Mutating a minibinder against an Actinomyces protein

The target was a pyridoxamine 5'-phosphate oxidase family protein from Actinomyces.

Target sequence: MTIPSAITPGTIDVESVLPTVPTLLGPGRRVLLTTVGPDGAPHTQPVLMLADAENRCGYASLLTKATSSKVAHVRSHSRVTLAGSTPQPCWGRFSIEAKARVVEVPQALGGPSVVRIEFELLSARVWVIYSSAPRDNEVFEIPVA

Starting binder sequence: MPSVDEILERLERFEAEQLEEVRSDDPDLEFVLRMQVESRFNFAYIRILAAAGDLAEAERILEGVERELPEILKARREDWDRD

Co-folded model of the target and the binder:
């Protein structure tokens, strides 16, 4: 079942179309990662998600070059935010607070040139956007696990 | 309407093609791309749906994967070059 690009009030139960964390952060999802640099400045960049290595509820991960700035940022400050647009049928935005850590992965070559950033999810919020009337967005807390 | 066997053969052929497409002279990139293909839970979901006889939904999900996965791999390659 497909909902129009925006939710029309009174046509469906909004809570029945709220996304789950696996639909927000599943493999192949492109989301925005915000990390904090050593100077305290926030840095936001798009990332491609991968599944948790052990498929645990409340966890997510990605793979990246060990030399990437986001890796250095996570090593210096573990709190991060993942954000983006919700997938259909929900029309909205999400923000997920997480504790990140860098995990080395087995390599075919010597030395660690690829790492995993593992996210322990702390909270998740969804803002639902209504299309048909001037009204406030609704905010929902959704389970991380 | 496709049979269970036709859906599974189409899926297996697509998966094999994608695993061939992820080959690279850079073994780290190849590893990351292979993980992107192998972590795609939709392959397992399609098999479950087909085994349960929900062939229309299995085919719909498979068509989505066939459209989306090549774009995801392309994006990964582009991000890799810029990382």
């Amino acid at each position: 079942m497909t909902i129009p690009s925006a939710i029309t009030p009174g046509t469906i139960d909004v809570e029945s179309v709220l996304p789950t964390v696996p639909t927000l952060l599943g493999p192949g999802r492109r989301v925005l990662l915000t990390t904090v640099g050593p100077d305290g400045a926030p840095h936001t960049q798009p990332v491609l998600m991968l599944a948790d290595a052990e498929n645990r509820c409340g966890y997510a991960s990605l793979l990246t070059k060990a030399t990437s700035s986001k890796v250095a940022h996570v090593r210096s400050h573990s709190r991060v935010t993942l954000a983006g647009s919700t997938p259909q049928p929900c029309w909205g935005r999400f923000s997920i607070e997480a504790k990140a850590r860098v995990v080395e992965v087995p390599q075919a070559l010597g030395g660690p040139s690829v790492v995993r950033i593992e996210f322990e999810l702390l909270s998740a919020r969804v803002w639902v956007i209504y299309s048909s009337a001037p009204r406030d967005n609704e905010v929902f807390e959704i389970p991380v696990a | 309407m496709p049979s269970v066997d036709e859906i599974l053969e189409r899926l297996e052929r697509f998966e094999a093609e994608q695993l061939e497409e992820v080959r690279s002279d850079d073994p780290d990139l190849e590893f990351v791309l292979r993980m992107q293909v192998e972590s795609r839970f939709n392959f397992a979901y399609i098999r479950i749906l087909a085994a349960a006889g929900d062939l229309a939904e299995a085919e719909r999900i498979l068509e989505g994967v066939e459209r989306e996965l090549p774009e995801i791999l392309k994006a990964r390659r582009e991000d890799w070059d810029r990382d």

All structures and outcomes here are computed predictions, untested by experiment.

The first round made Asp28Gly and Phe31Tyr in the binder's second helix. Asp28 had hydrogen-bonded to target Ser113 and rested on Val114, while Phe31 lay against target Val105. The design ranked better and became the running best. Gly28 only grazed the target, but Tyr31 contacted target Leu63, Val105, Leu109 and Gly110. Wider coverage of this nonpolar patch may have outweighed the lost hydrogen bond.

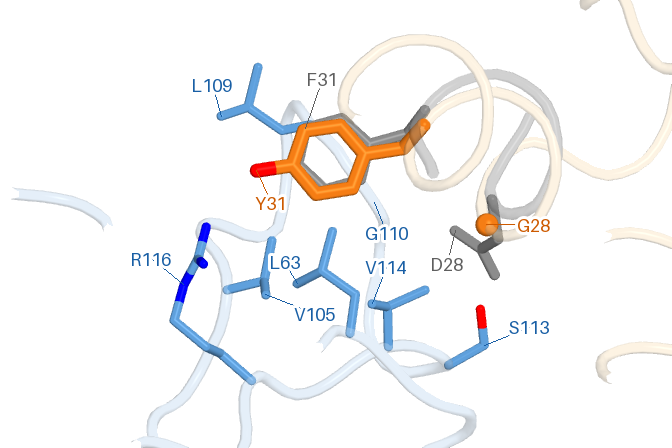
Phe31Tyr and Asp28Gly near target Leu63, Val105, Leu109 and Ser113, with old side chains gray, new ones orange and target residues blue. These views use one predicted model apiece and draw its polar contacts as dashes; the description keeps to bonds found in a majority of the models.

Round two tried Gly28Tyr, beside target Gly110, Ser113 and Val114, and Tyr31Phe, on the Leu63 patch. It ranked far worse and was discarded. No reliable binding pose emerged. Since the starting design had accommodated Phe31, crowding by Tyr28 was the likelier cause.

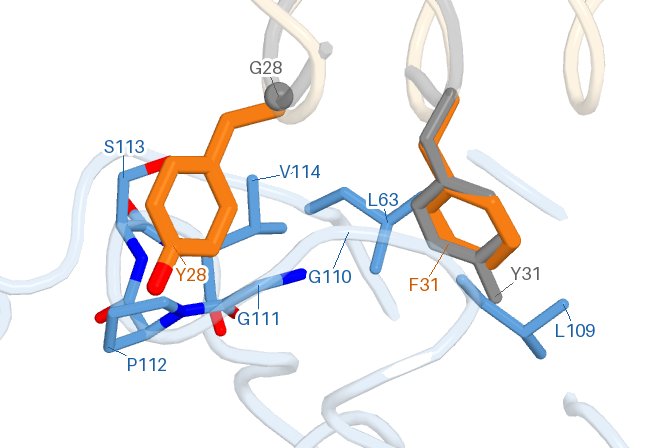
Tyr31Phe and Gly28Tyr, overlaid on the earlier pose, near target Leu63, Gly110 and Ser113.

Round three paired Tyr31Val with Trp80Tyr. Tyr31 covered its nonpolar patch, while Trp80 lay against target Lys65 and Val114, its backbone hydrogen-bonded to Lys65. The variant was predicted to bind far more weakly. Its placement was uncertain, and shrinking either aromatic residue could have cost packing.

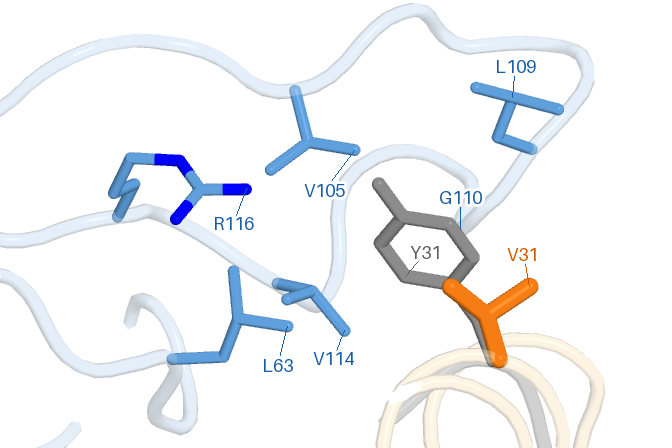
Tyr31Val, overlaid on the earlier pose, near target Leu63, Val105 and Leu109.

Round four introduced Arg34Phe and Met35Phe, where the arginine had brushed target Leu109 and the methionine rested on Leu63. The pair was predicted to be strongly deleterious. The model could not place the binder with confidence, perhaps because rigid rings fitted less readily than flexible chains.

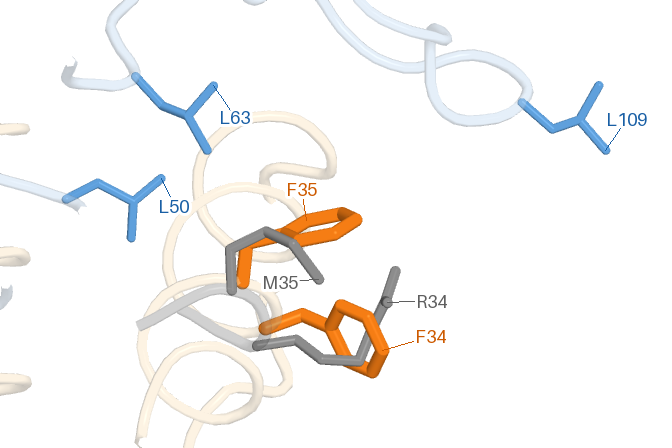
Met35Phe and Arg34Phe near target Leu50, Leu63 and Leu109.

In round five came Pro27Ile and Val32Thr. Binder Pro27 had skimmed target Leu109 and Gly110, and Val32 sat against target Leu63 and Val114. This design ranked far worse. It had no dependable pose. Threonine may have put a hydroxyl among nonpolar groups, or losing proline may have disturbed the start of the helix.

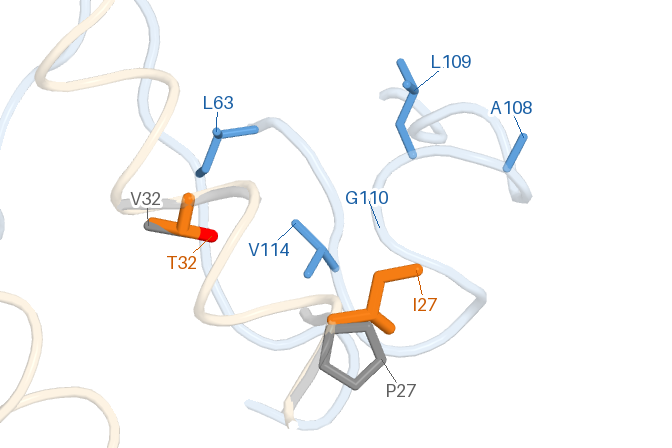
Pro27Ile and Val32Thr, overlaid on the earlier pose, near target Leu63, Leu109 and Val114.

Round six combined Tyr31Ile, on the Leu63 patch, with Asp79Trp, replacing a salt-bridge partner of target Arg30. Predicted binding was much weaker. With the pose unresolved, neither the missing ring nor the missing charge could be singled out.

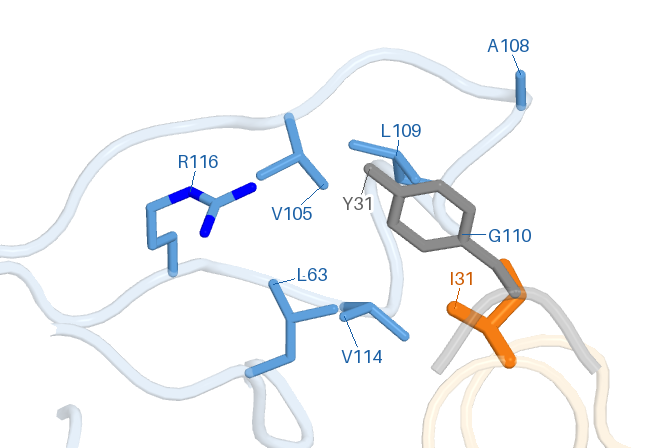
Tyr31Ile near target Leu63, Val105 and Leu109.

Round seven made Glu12Asp, at a position without steady target contact, and Val32Ile, against target Leu63 and Val114. The pair was predicted to be neutral, and the running best stood. Ile32 kept those partners and added target Thr64, suggesting room for another methyl group.

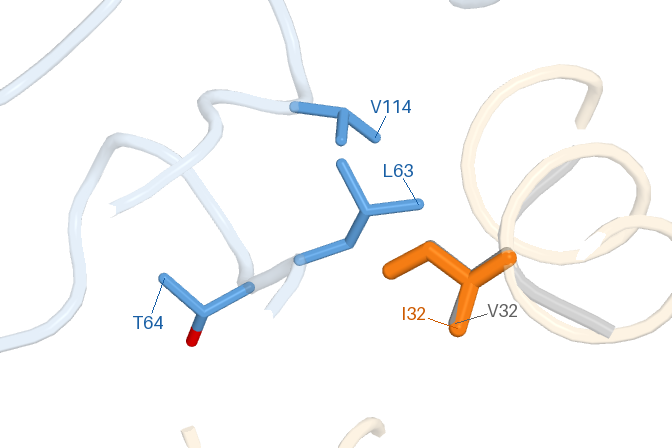
Val32Ile near target Leu63, Thr64 and Val114.

Round eight tested Met35Phe with Ala75Met. Met35 lay on target Leu63, and Ala75 just reached target Arg30 and Leu48. The design ranked worse and was dropped. Phe35 contacted target Leu50 and Leu63, and Met75 met Leu48. Binder Arg76 shifted its hydrogen bond from the backbone of target Leu63 to that of Met49, and Asp83 gained one to target Ser68. These contacts did not clearly explain the decline.

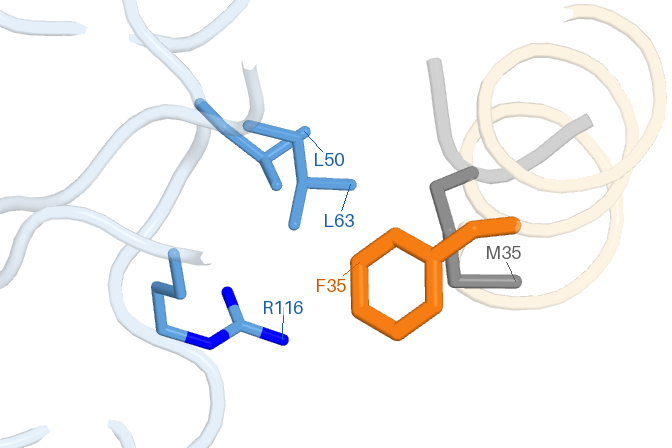
Met35Phe near target Leu50, Leu63 and Arg116.

Round nine brought Tyr31Asp, on the nonpolar patch, and Ala75Val, at the fringe of target Arg30 and Leu48. It ranked far worse. No convincing pose remained. A carboxylate would be a poor substitute for a ring among leucines and valine, although Val75 might have contributed.

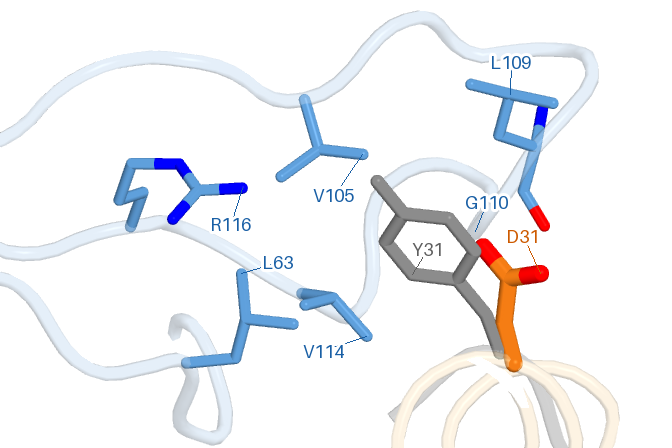
Tyr31Asp, overlaid on the earlier pose, near target Leu63, Val105 and Leu109.

Round ten made Trp80His and Asp83Glu. Both old residues lay against target Lys65 and hydrogen-bonded to it through their backbones; Asp83 also bonded to target Thr64 and formed a salt bridge with Lys70. The pair was predicted to be strongly deleterious. The binder's position became uncertain, possibly because histidine offered less nonpolar surface than tryptophan.

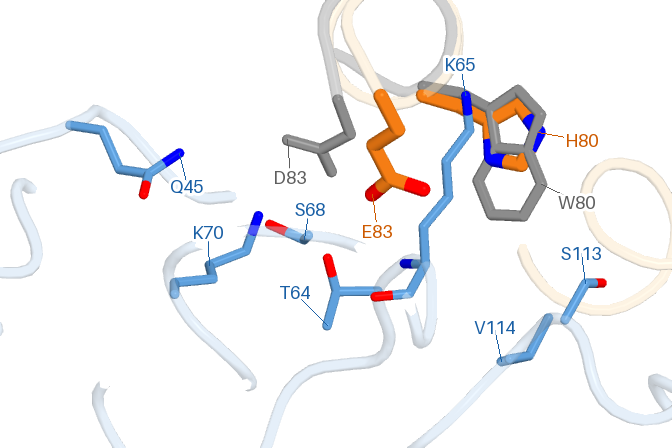
Asp83Glu and Trp80His, overlaid on the earlier pose, near target Thr64, Lys65 and Lys70.

Round eleven joined Asp83Glu, at that same polar site, to Met35Ile, on target Leu63. It ranked about level with the running best and was not kept. Ile35 contacted target Leu50 and Leu63, while Glu83 retained only the Lys70 salt bridge. This tolerance of glutamate pointed toward His80 as the previous round's liability.

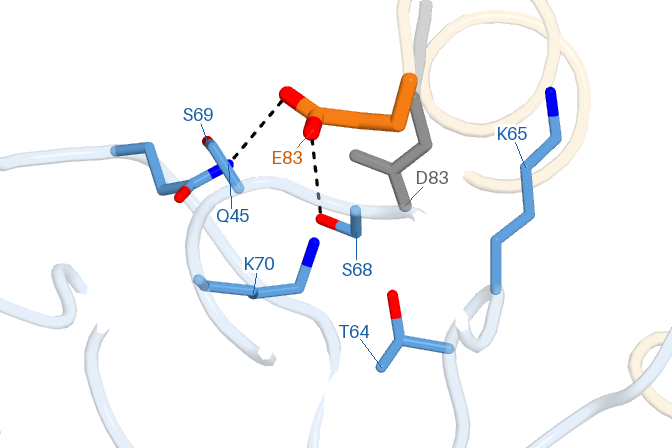
Asp83Glu near target Thr64, Lys65 and Lys70.

Round twelve made Phe41Pro alone, at a position in the third helix with no steady target contact. The design was predicted to bind more tightly and became the running best. Pro41 settled against target Pro27, binder Gln36 gained packing with target Leu48 and Leu50, and Ile72 reached Leu48. Proline suits a helix's first turn and may have seated this region more closely.

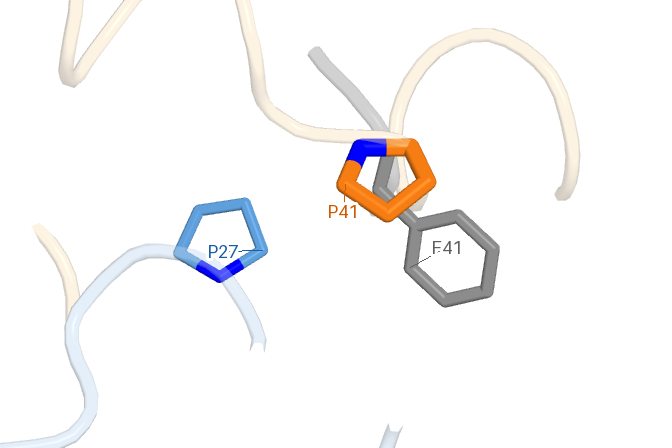
Phe41Pro near target Pro27.

Round thirteen tried Gln36Met and Asp83Asn. Gln36 had hydrogen-bonded to the backbone of target Gly28 and Met49 while lying on Leu48 and Leu50; Asp83 engaged target Thr64, Lys65 and Lys70. The modelled interface deteriorated sharply. Met36 kept only Leu48, and Asn83 hydrogen-bonded to target Gln45, Thr64 and Lys70 without a salt bridge. Binder Asp79 also lost its bridge to target Arg30. Methionine's inability to replace the amide's hydrogen bonds was a plausible cause.

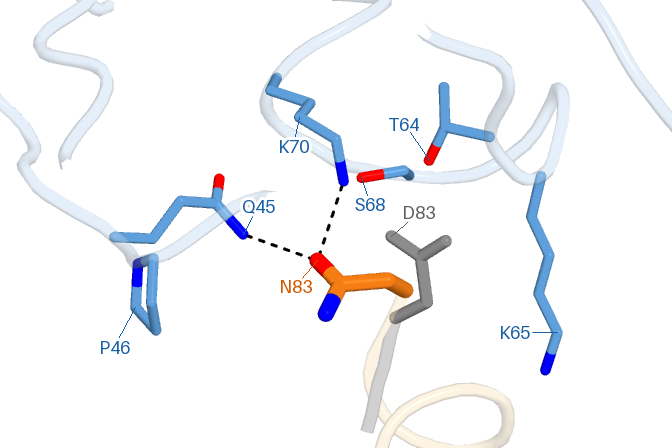
Asp83Asn near target Gln45, Thr64, Lys65 and Lys70.

Round fourteen combined Arg76Val with Asp83Gly. Arg76 lay on target Leu48 and bonded to the Leu63 backbone, while Asp83 held its polar site. The ranking was essentially unchanged, so the running best stayed. Val76 kept Leu48, and the Gly83 backbone bonded to target Ser68. The Lys70 salt bridge thus seemed dispensable here, casting further suspicion on Met36 in round thirteen.

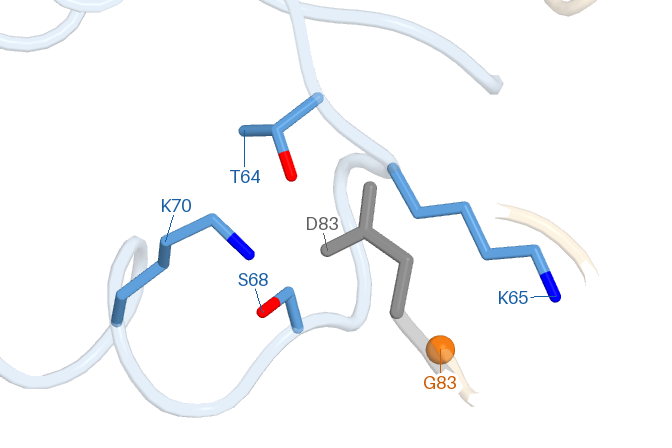
Asp83Gly near target Thr64, Lys65, Ser68 and Lys70.

Round fifteen made Asp26Tyr, in a loop without steady target contact, and Asp79Glu, at the salt bridge to target Arg30. Predicted binding weakened greatly. Tyr26 found no partner, Glu79 scarcely reached Arg30, and binder Gln36 lost its bond to target Met49. The longer acid may have misplaced its charge, though the loop mutation could also have mattered.

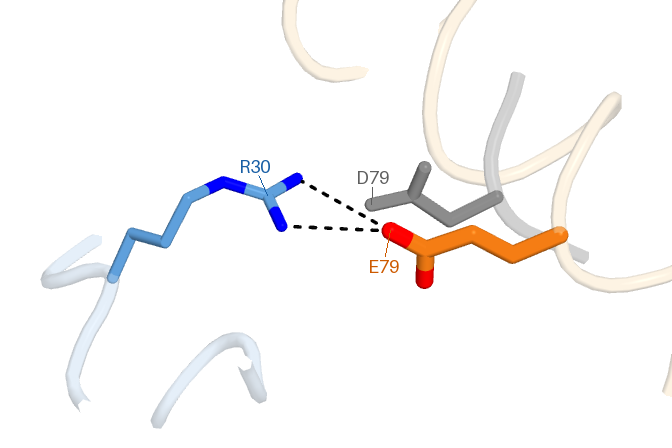
Asp79Glu near target Arg30.

Round sixteen paired Val4Ala, which replaced a residue with no steady target contact, with Arg82Asn, whose arginine sat near target Arg30. The pair was predicted to be beneficial and was carried forward. Neither new residue held a steady contact, so relief of repulsion between positive charges was a likely, though unisolated, explanation.

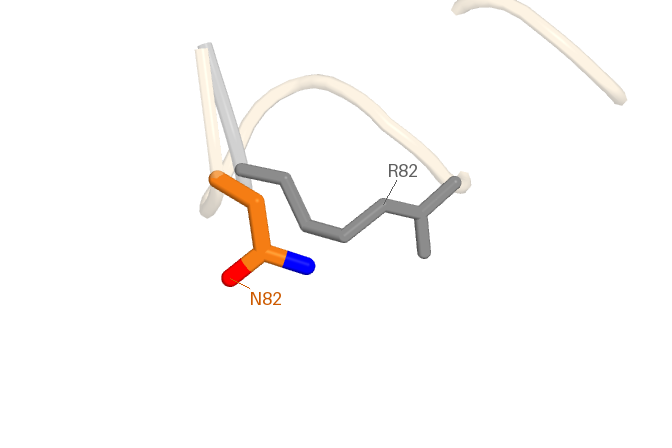
Arg82Asn, with no target residue close enough to be drawn.

Round seventeen revisited Val32Ile and Arg76Val. Val32 rested on target Leu63 and Val114; Arg76 lay on Leu48 and bonded to the Leu63 backbone. The modelled interface improved, and both mutations were kept. Ile32 added target Thr64, Val76 retained Leu48, and binder Asp26 gained a hydrogen bond to target Ser113. Each mutation had appeared in a neutral pair, so the gain may have depended on their combination or on the changed background.

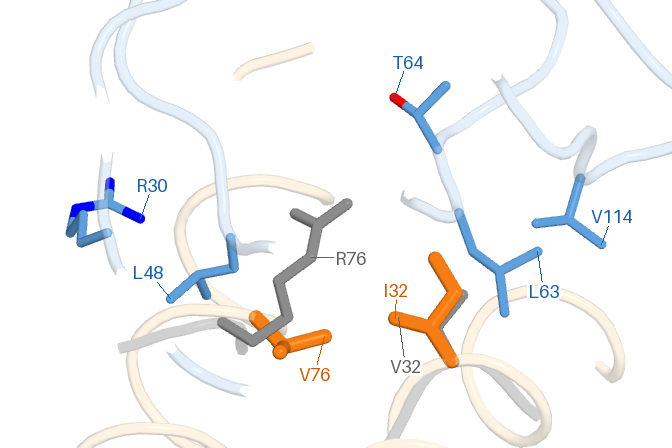
Val32Ile and Arg76Val near target Leu48, Leu63, Thr64 and Val114.

That design was the best overall and ranked far better than the start, with a confidently predicted interface. It carried Val4Ala, Asp28Gly, Phe31Tyr, Val32Ile, Phe41Pro, Arg76Val and Arg82Asn.

Final binder sequence: MPSADEILERLERFEAEQLEEVRSDDPGLEYILRMQVESRPNFAYIRILAAAGDLAEAERILEGVERELPEILKAVREDWDND

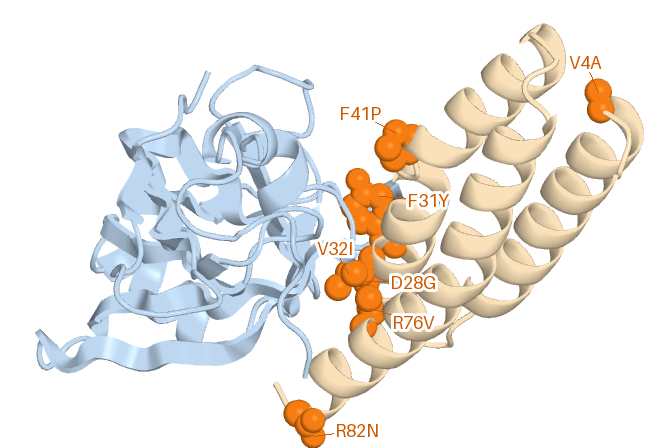
The final complex, with the target pale blue, the binder pale orange and side chains that differ from the start as orange spheres.

The predictions favored nonpolar cover for the target's leucine-rich surface: binder Tyr31 over Leu63, Val105 and Leu109, and aliphatic residues at binder positions 32, 35 and 76 against Val114, Leu63, Leu50 and Leu48. They favored glycine at 28, proline at 41 and tryptophan at 80, the last against target Lys65. Among polar contacts, they favored binder Gln36 bonding to the target backbone and Asp79 pairing with target Arg30, with a neutral residue at 82; position 83 was more forgiving. Judging mostly from paired mutations, they disfavored bulk at 28, nonaromatic residues at 31, a hydroxyl at 32, phenylalanine at 35, smaller rings at 80 and a positive charge beside target Arg30.